Researcher: How does a binder grip a helical surface where hydrophobic side chains and bare glycines lie among lysines and arginine? The target is a hemerythrin-like domain-containing protein from Desulfurella.

Target sequence: MSKLIDDLLKEHKKLFSLLDELHNIDKEGAREKLFESKNLFLMHLDKEDRFLYSKFDEAKSKGVNVEENVLKFKEEMEEISKDVVNFFDTYKKGITDKIQFARDFGKIYGMLKIRMIKEETQLYPVYEKHFG

Starting binder: SEEQRAQVEAIEELFEAGDDVLEKLPDELALKLALLLYKLPEFVSKGIDIKSVIEKLKALIERAKDADEEEREEIIEEADEIEEELEELEEAQ

Here is the predicted structure of the unmutated complex.
Amino acid sequence: MSKLIDDLLKEHKKLFSLLDELHNIDKEGAREKLFESKNLFLMHLDKEDRFLYSKFDEAKSKGVNVEENVLKFKEEMEEISKDVVNFFDTYKKGITDKIQFARDFGKIYGMLKIRMIKEETQLYPVYEKHFG
Amino acid sequence: SEEQRAQVEAIEELFEAGDDVLEKLPDELALKLALLLYKLPEFVSKGIDIKSVIEKLKALIERAKDADEEEREEIIEEADEIEEELEELEEAQ
């Protein structure tokens, strides 16, 4: 397993560790935890763009046949990231509607879990096959 | 795995279709079904086979679209049964 994929997998685990702490939202630290989670998420996306997707872009420009679904993975993450950033920004100043927060947080958590499964079972193996 | 991929795809479709239905439901019923739906990916990530649960929840959300108050009570009871099934599947692992 390459260092890049090992790092990305560790970031997945850390992100969900931070998100799991948000299940106890009645705590004063919720704003700090939301900010920390947002920053880790954005740094994770930046690392994928700079080191993972760039390798596929480089290979494609050289005429190497890489799987077409890699572009689809990138496009899907861009859509997910809009929803995730909007969630964090909605609650960055605090939580006043706990029921609405529970719905919004549950959705974001589920969406990210789906994305993690797809990256770990489909995207990261393709990277390792071609560049690992 | 192919089983995980199939379950993830089914859940994604249910997220998209279910959002429209859930927006139109009374808040308490919508929250109950939404929270159950949104926790499904975690079970798949653990390698637990929840195909039966996905199908049951899909059918339950479809029934909720036009449910009267009496049927909403039945749907809440069935959602509780689905949640119990998930707990049993997790414990059997």

Modeller: It must cover the nonpolar patch while accommodating the surrounding charges. Here binder helices 1 and 2 lie across target Gly110, Met111, Ile114 and Ile117, which are flanked by Arg103, Lys107, Lys113 and Lys118. All structures and binding changes are computed by a predictive model, not measured.

Researcher: What happens on mutating the binder's phenylalanine 15 to tyrosine, alanine 30 to aspartate and tyrosine 38 to glutamine?

Modeller: Predicted affinity decreases sharply. Residue 15 keeps target Gly110 but loses Met111 and Ile114. Gln38 gives up target Lys107 for Tyr109 and a hydrogen bond to His23. Asp30 forms a salt bridge with target Arg103, apparently too little to offset the disturbed packing.

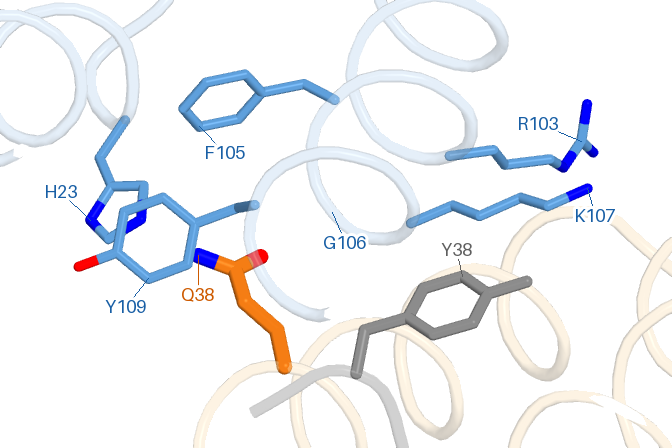
Tyrosine 38 to glutamine near target His23, Gly106 and Tyr109, with the old side chain gray, the new orange and target residues blue. The close-ups each come from a single predicted structure, whose polar contacts are dashed; the text goes by what most predictions agree on, which may be fewer bonds.

Researcher: And serine 45 to glutamate?

Modeller: Predicted affinity increases, making this the incumbent, the best design so far. Like serine, Glu45 rests against target Lys113 and Ile117, but it adds a salt bridge to the lysine. That probably outweighs repulsion from nearby target Glu120.

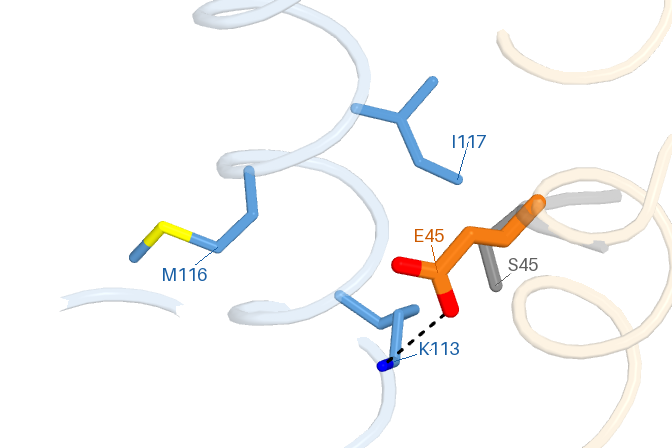
Serine 45 to glutamate beside target Lys113 and Ile117.

Researcher: What about glutamine 4 to glycine, phenylalanine 15 to tyrosine and aspartate 19 to glutamate?

Modeller: The variant is computed to be unfavorable. Glu19 preserves the salt bridge to target Lys107, but Gly4 loses target Ile117, and Tyr15 only grazes the patch phenylalanine covered. Either loss could matter.

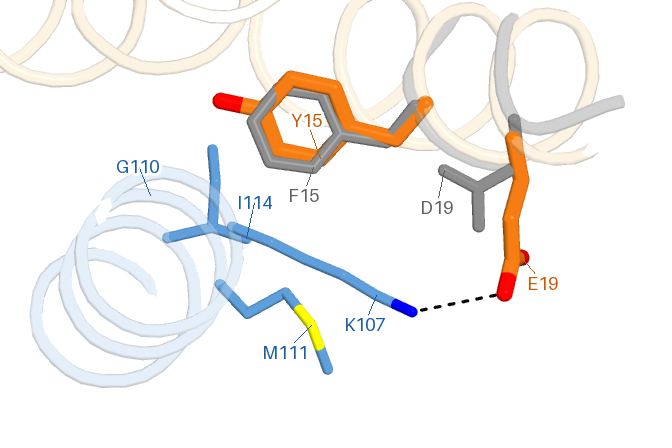
Phenylalanine 15 to tyrosine and aspartate 19 to glutamate, with target Lys107, Met111 and Ile114.

Researcher: Leucine 35 to valine, glutamate 42 to proline and glutamate 45 to glutamine?

Modeller: There is a large decrease in predicted affinity. Neutral Gln45 reduces the salt bridge with target Lys113 to a hydrogen bond. Residue 42 trades target Tyr109 for Lys113, and proline may strain helix 2. Val35 loses a marginal contact with target Ala102.

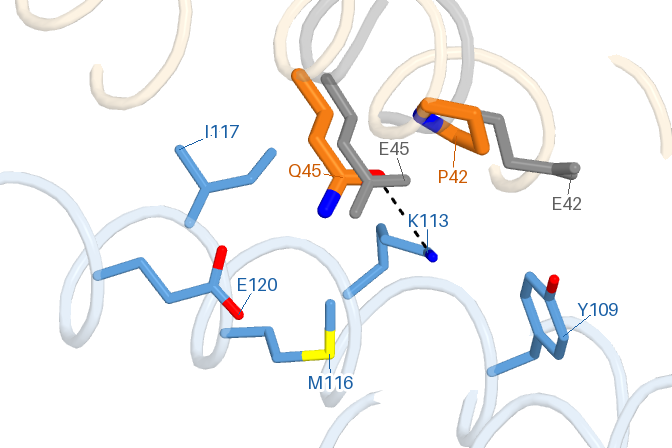
Glutamate 45 to glutamine and glutamate 42 to proline, near target Tyr109 and Lys113.

Researcher: Does isoleucine 11 to phenylalanine change anything?

Modeller: Predicted affinity decreases. Both side chains touch target Ile114, but the binder's Phe15 now loses target Gly110 and Ile114 and meets Lys107. The added ring seems to crowd its neighbor.

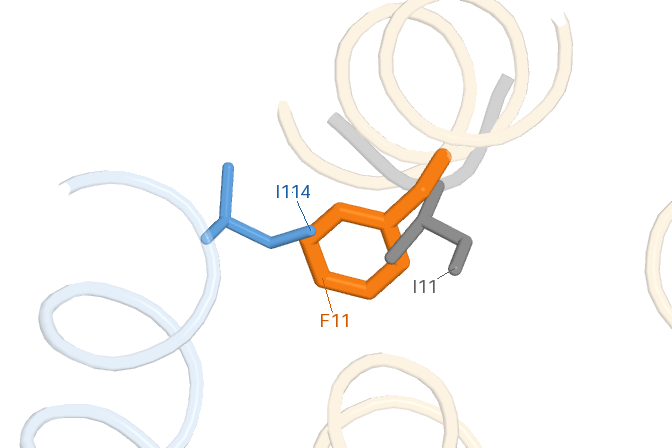
Isoleucine 11 to phenylalanine beside target Ile114.

Researcher: And leucine 35 to tyrosine?

Modeller: Predicted affinity is essentially unchanged, so the incumbent stays. Leucine only brushes target Ala102, and tyrosine finds no lasting partner.

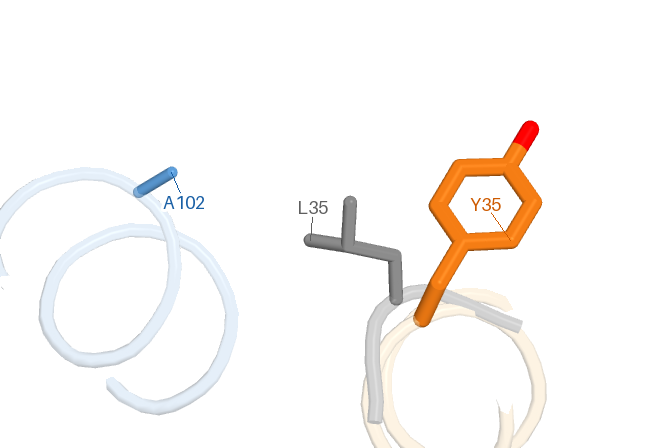
Leucine 35 to tyrosine near target Ala102.

Researcher: Suppose we mutate glutamate 12 to leucine, leucine 22 to arginine and glutamate 23 to serine.

Modeller: That is computed to be strongly unfavorable, and the binder cannot be placed reliably. In the incumbent, Glu12 lies against target Ile114 and pairs with Lys118, while residues 22 and 23 skim target Arg103. Losing that salt bridge and bringing positive charge near Arg103 are both plausible causes.

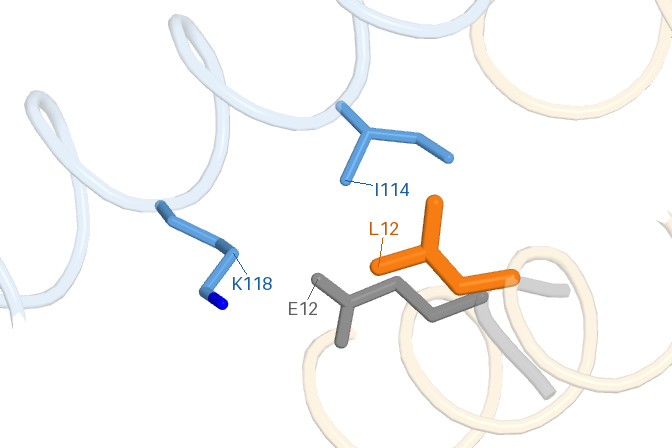
Glutamate 12 to leucine near target Ile114 and Lys118, with the variant overlaid on the incumbent's pose.

Researcher: How about arginine 5 to glutamine, phenylalanine 15 to tyrosine and glutamate 23 to isoleucine?

Modeller: Predicted affinity decreases steeply. Gln5 retains target Gln122, and Ile23 loses only a faint touch on target Arg103. Tyr15 keeps target Ile114 but loses Gly110 and Met111. Its hydroxyl may suit this nonpolar patch poorly, though the mutation is not isolated.

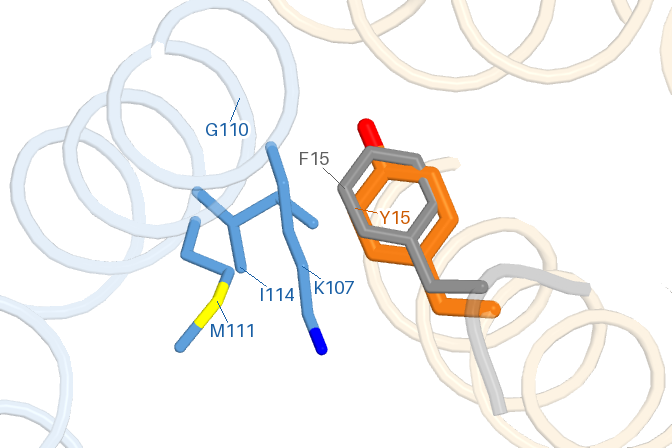
Phenylalanine 15 to tyrosine, facing target Gly110, Met111 and Ile114.

Researcher: Phenylalanine 15 to leucine, with leucine 31 to serine?

Modeller: The pair is computed to be unfavorable. Leu15 hardly reaches target Ile114 and misses Gly110 and Met111, suggesting that hydrophobicity cannot replace the ring's shape. Ser31 also loosens leucine's contact with target Arg103.

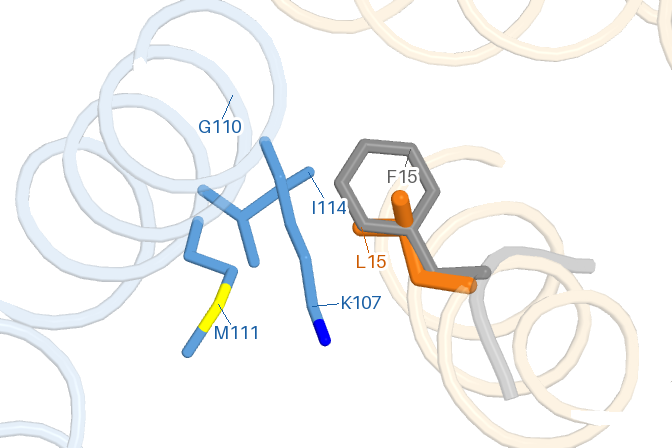
Phenylalanine 15 to leucine, opposite target Gly110, Met111 and Ile114.

Researcher: What about glutamine 4 to methionine and alanine 30 to serine?

Modeller: Predicted affinity increases, and both mutations enter the incumbent. Met4 keeps the contact with target Ile117, using a less polar side chain. Ser30 sits against target Arg103, which alanine only grazed. Nearby, binder Asp27 gains target Ile99 and a salt bridge to Arg103, while binder Leu31 shifts from Arg103 to Ala102. Either mutation could be responsible.

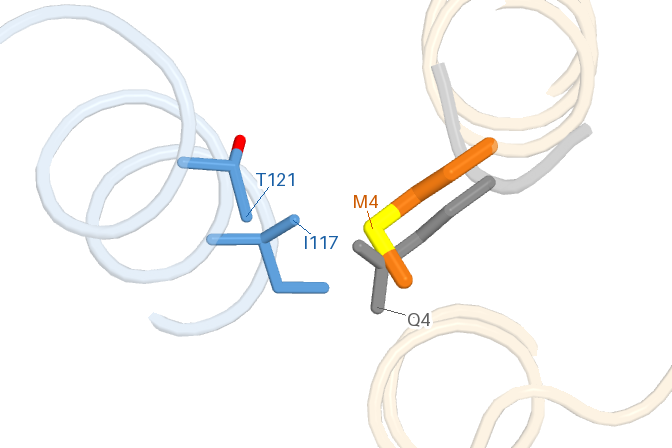
Glutamine 4 to methionine near target Ile117 and Thr121.

Researcher: And lysine 39 to arginine?

Modeller: It is computed to be about neutral and is not kept. The charge is conserved, and neither side chain steadily touches the target.

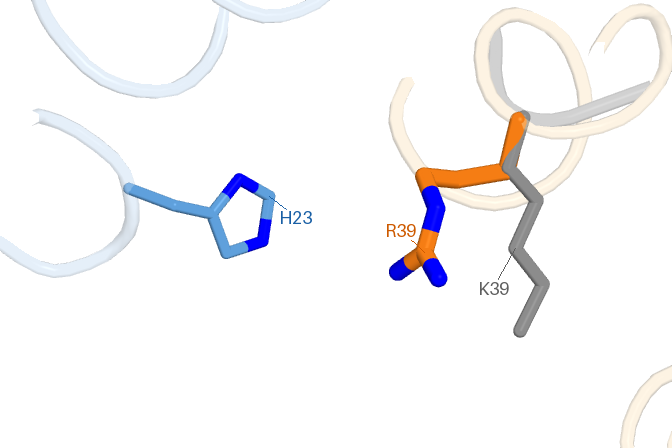
Lysine 39 to arginine, with target His23.

Researcher: Phenylalanine 15 to glutamine and glutamate 42 to leucine?

Modeller: Predicted affinity decreases greatly. Leu42 preserves the contact with target Tyr109, but Gln15 only skims target Gly110, Met111 and Ile114. A flexible amide is probably a poor cover for that surface.

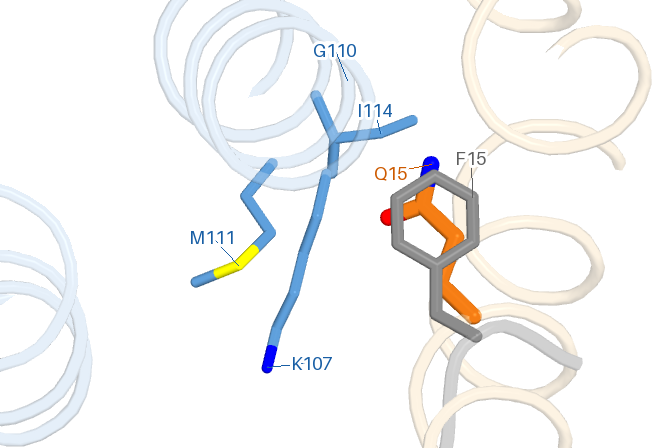
Phenylalanine 15 to glutamine, with target Gly110, Met111 and Ile114.

Researcher: What if we take phenylalanine 15 to asparagine and glutamate 45 to isoleucine?

Modeller: The result is computed to be highly unfavorable. Short, polar Asn15 retains just a slight touch on target Ile114. Ile45 still meets target Lys113 and Ile117 but cannot form a salt bridge.

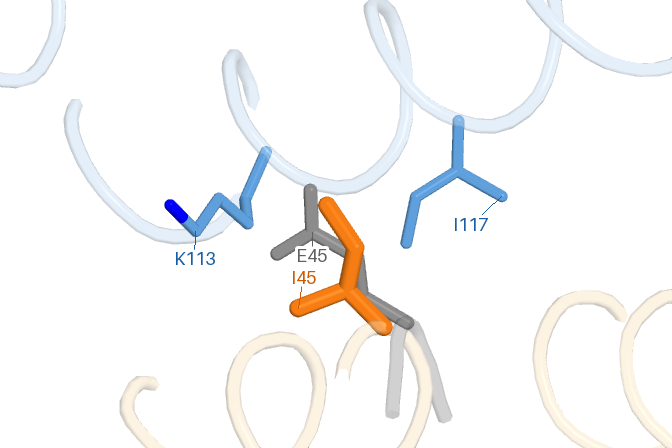
Glutamate 45 to isoleucine beside target Lys113 and Ile117.

Researcher: And phenylalanine 15 to leucine with glutamate 45 to alanine?

Modeller: Predicted affinity decreases by a wide margin. Leu15 again scarcely reaches target Ile114, while Ala45 keeps target Ile117 but loses Lys113 entirely. Nonpolar packing and charge pairing probably both suffer.

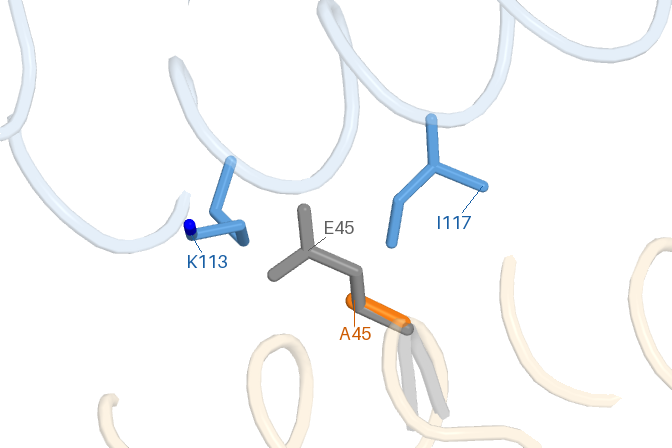
Glutamate 45 to alanine beside target Lys113 and Ile117.

Researcher: Arginine 5 to methionine, alanine 6 to arginine and valine 8 to leucine?

Modeller: This variant is computed to be favorable and becomes the incumbent. Where valine touched target Lys118, the longer Leu8 reaches Ile114 and Ile117, although binder Met4 loses Ile117. Met5 keeps target Gln122, and residue 6 stays off the interface. Better hydrophobic matching is a likely reason, but no mutation is isolated.

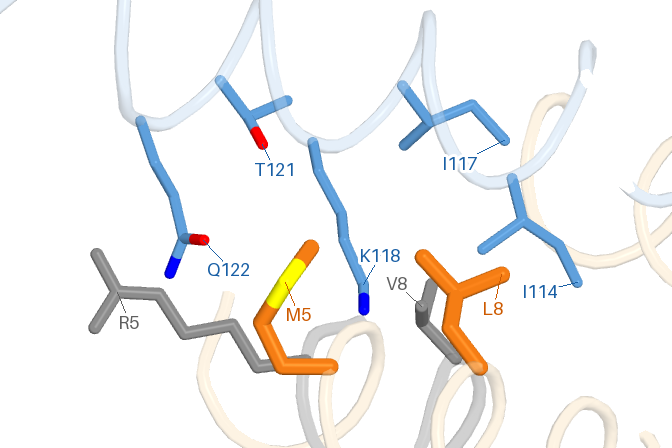
Valine 8 to leucine and arginine 5 to methionine, near target Ile114, Ile117 and Gln122.

Researcher: What does leucine 31 to alanine do?

Modeller: Predicted affinity decreases. Leucine now nestles against target Ile99 and Ala102, and alanine holds neither. As the only mutation, it suggests this position needs nonpolar reach.

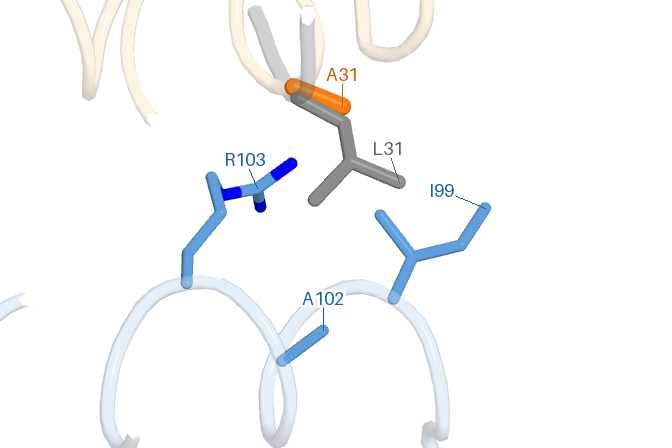
Leucine 31 to alanine near target Ile99, Ala102 and Arg103.

Researcher: Alanine 34 to valine, lysine 39 to arginine and alanine 59 to glycine?

Modeller: Together they are computed to be unfavorable. Val34 keeps target Arg103 and adds Lys107, residues 39 and 59 stay clear of the target, and binder Leu8 loses target Ile114. The contacts offer no clear explanation, though both valine and glycine favor helices less than alanine does.

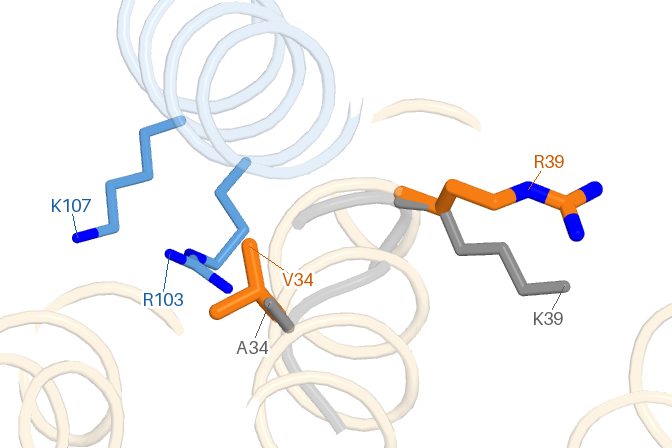
Alanine 34 to valine and lysine 39 to arginine, with target Arg103 and Lys107.

Researcher: And phenylalanine 15 to histidine, aspartate 27 to serine and serine 30 to glutamate?

Modeller: A large decrease in affinity is predicted. His15, with its smaller polar ring, keeps only a glancing contact with target Ile114. Ser27 loses target Ile99 and the salt bridge to Arg103. Glu30 replaces serine's hydrogen bond to Arg103 with a salt bridge, apparently without compensating.

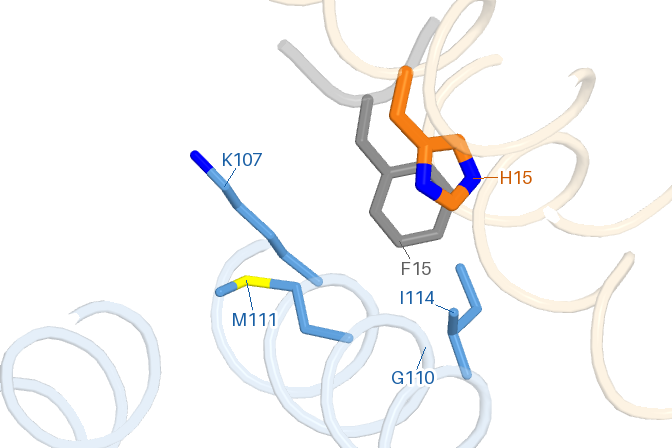
Phenylalanine 15 to histidine, facing target Gly110, Met111 and Ile114.

Researcher: Which design comes out best overall?

Modeller: The incumbent carrying Met4, Met5, Arg6, Leu8, Ser30 and Glu45. Its predicted affinity is far above the starting design's, and its interface is modelled confidently.

Final binder: SEEMMRQLEAIEELFEAGDDVLEKLPDELSLKLALLLYKLPEFVEKGIDIKSVIEKLKALIERAKDADEEEREEIIEEADEIEEELEELEEAQ

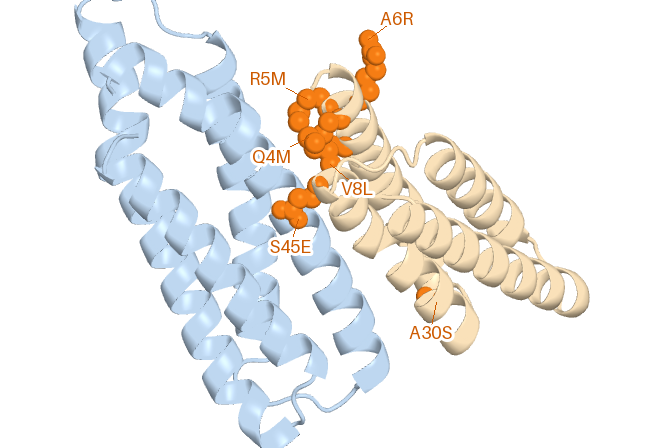
The final complex, with the target pale blue, the binder pale orange and side chains that differ from the start as orange spheres.

Researcher: So what does this target want from a binder?

Modeller: The predictions favor a nonpolar center ringed by acids. Binder Phe15 covers target Gly110, Met111 and Ile114. Every variant replacing it fares worse, although each carries other mutations too. Leucines suit position 8, against target Ile114 and Ile117, and position 31, against Ile99 and Ala102. Binder Tyr38 and Pro41 lie over the target's glycines.

Around them, binder Glu12, Asp19, Asp27 and Glu45 pair with target Lys118, Lys107, Arg103 and Lys113 respectively, with the clearest evidence for Glu45. Positions 35 and 39 seem indifferent to the substitutions tried. The predictions argue against crowding Phe15 from position 11, making position 15 smaller or more polar, trimming Leu31, or removing the charge at 45.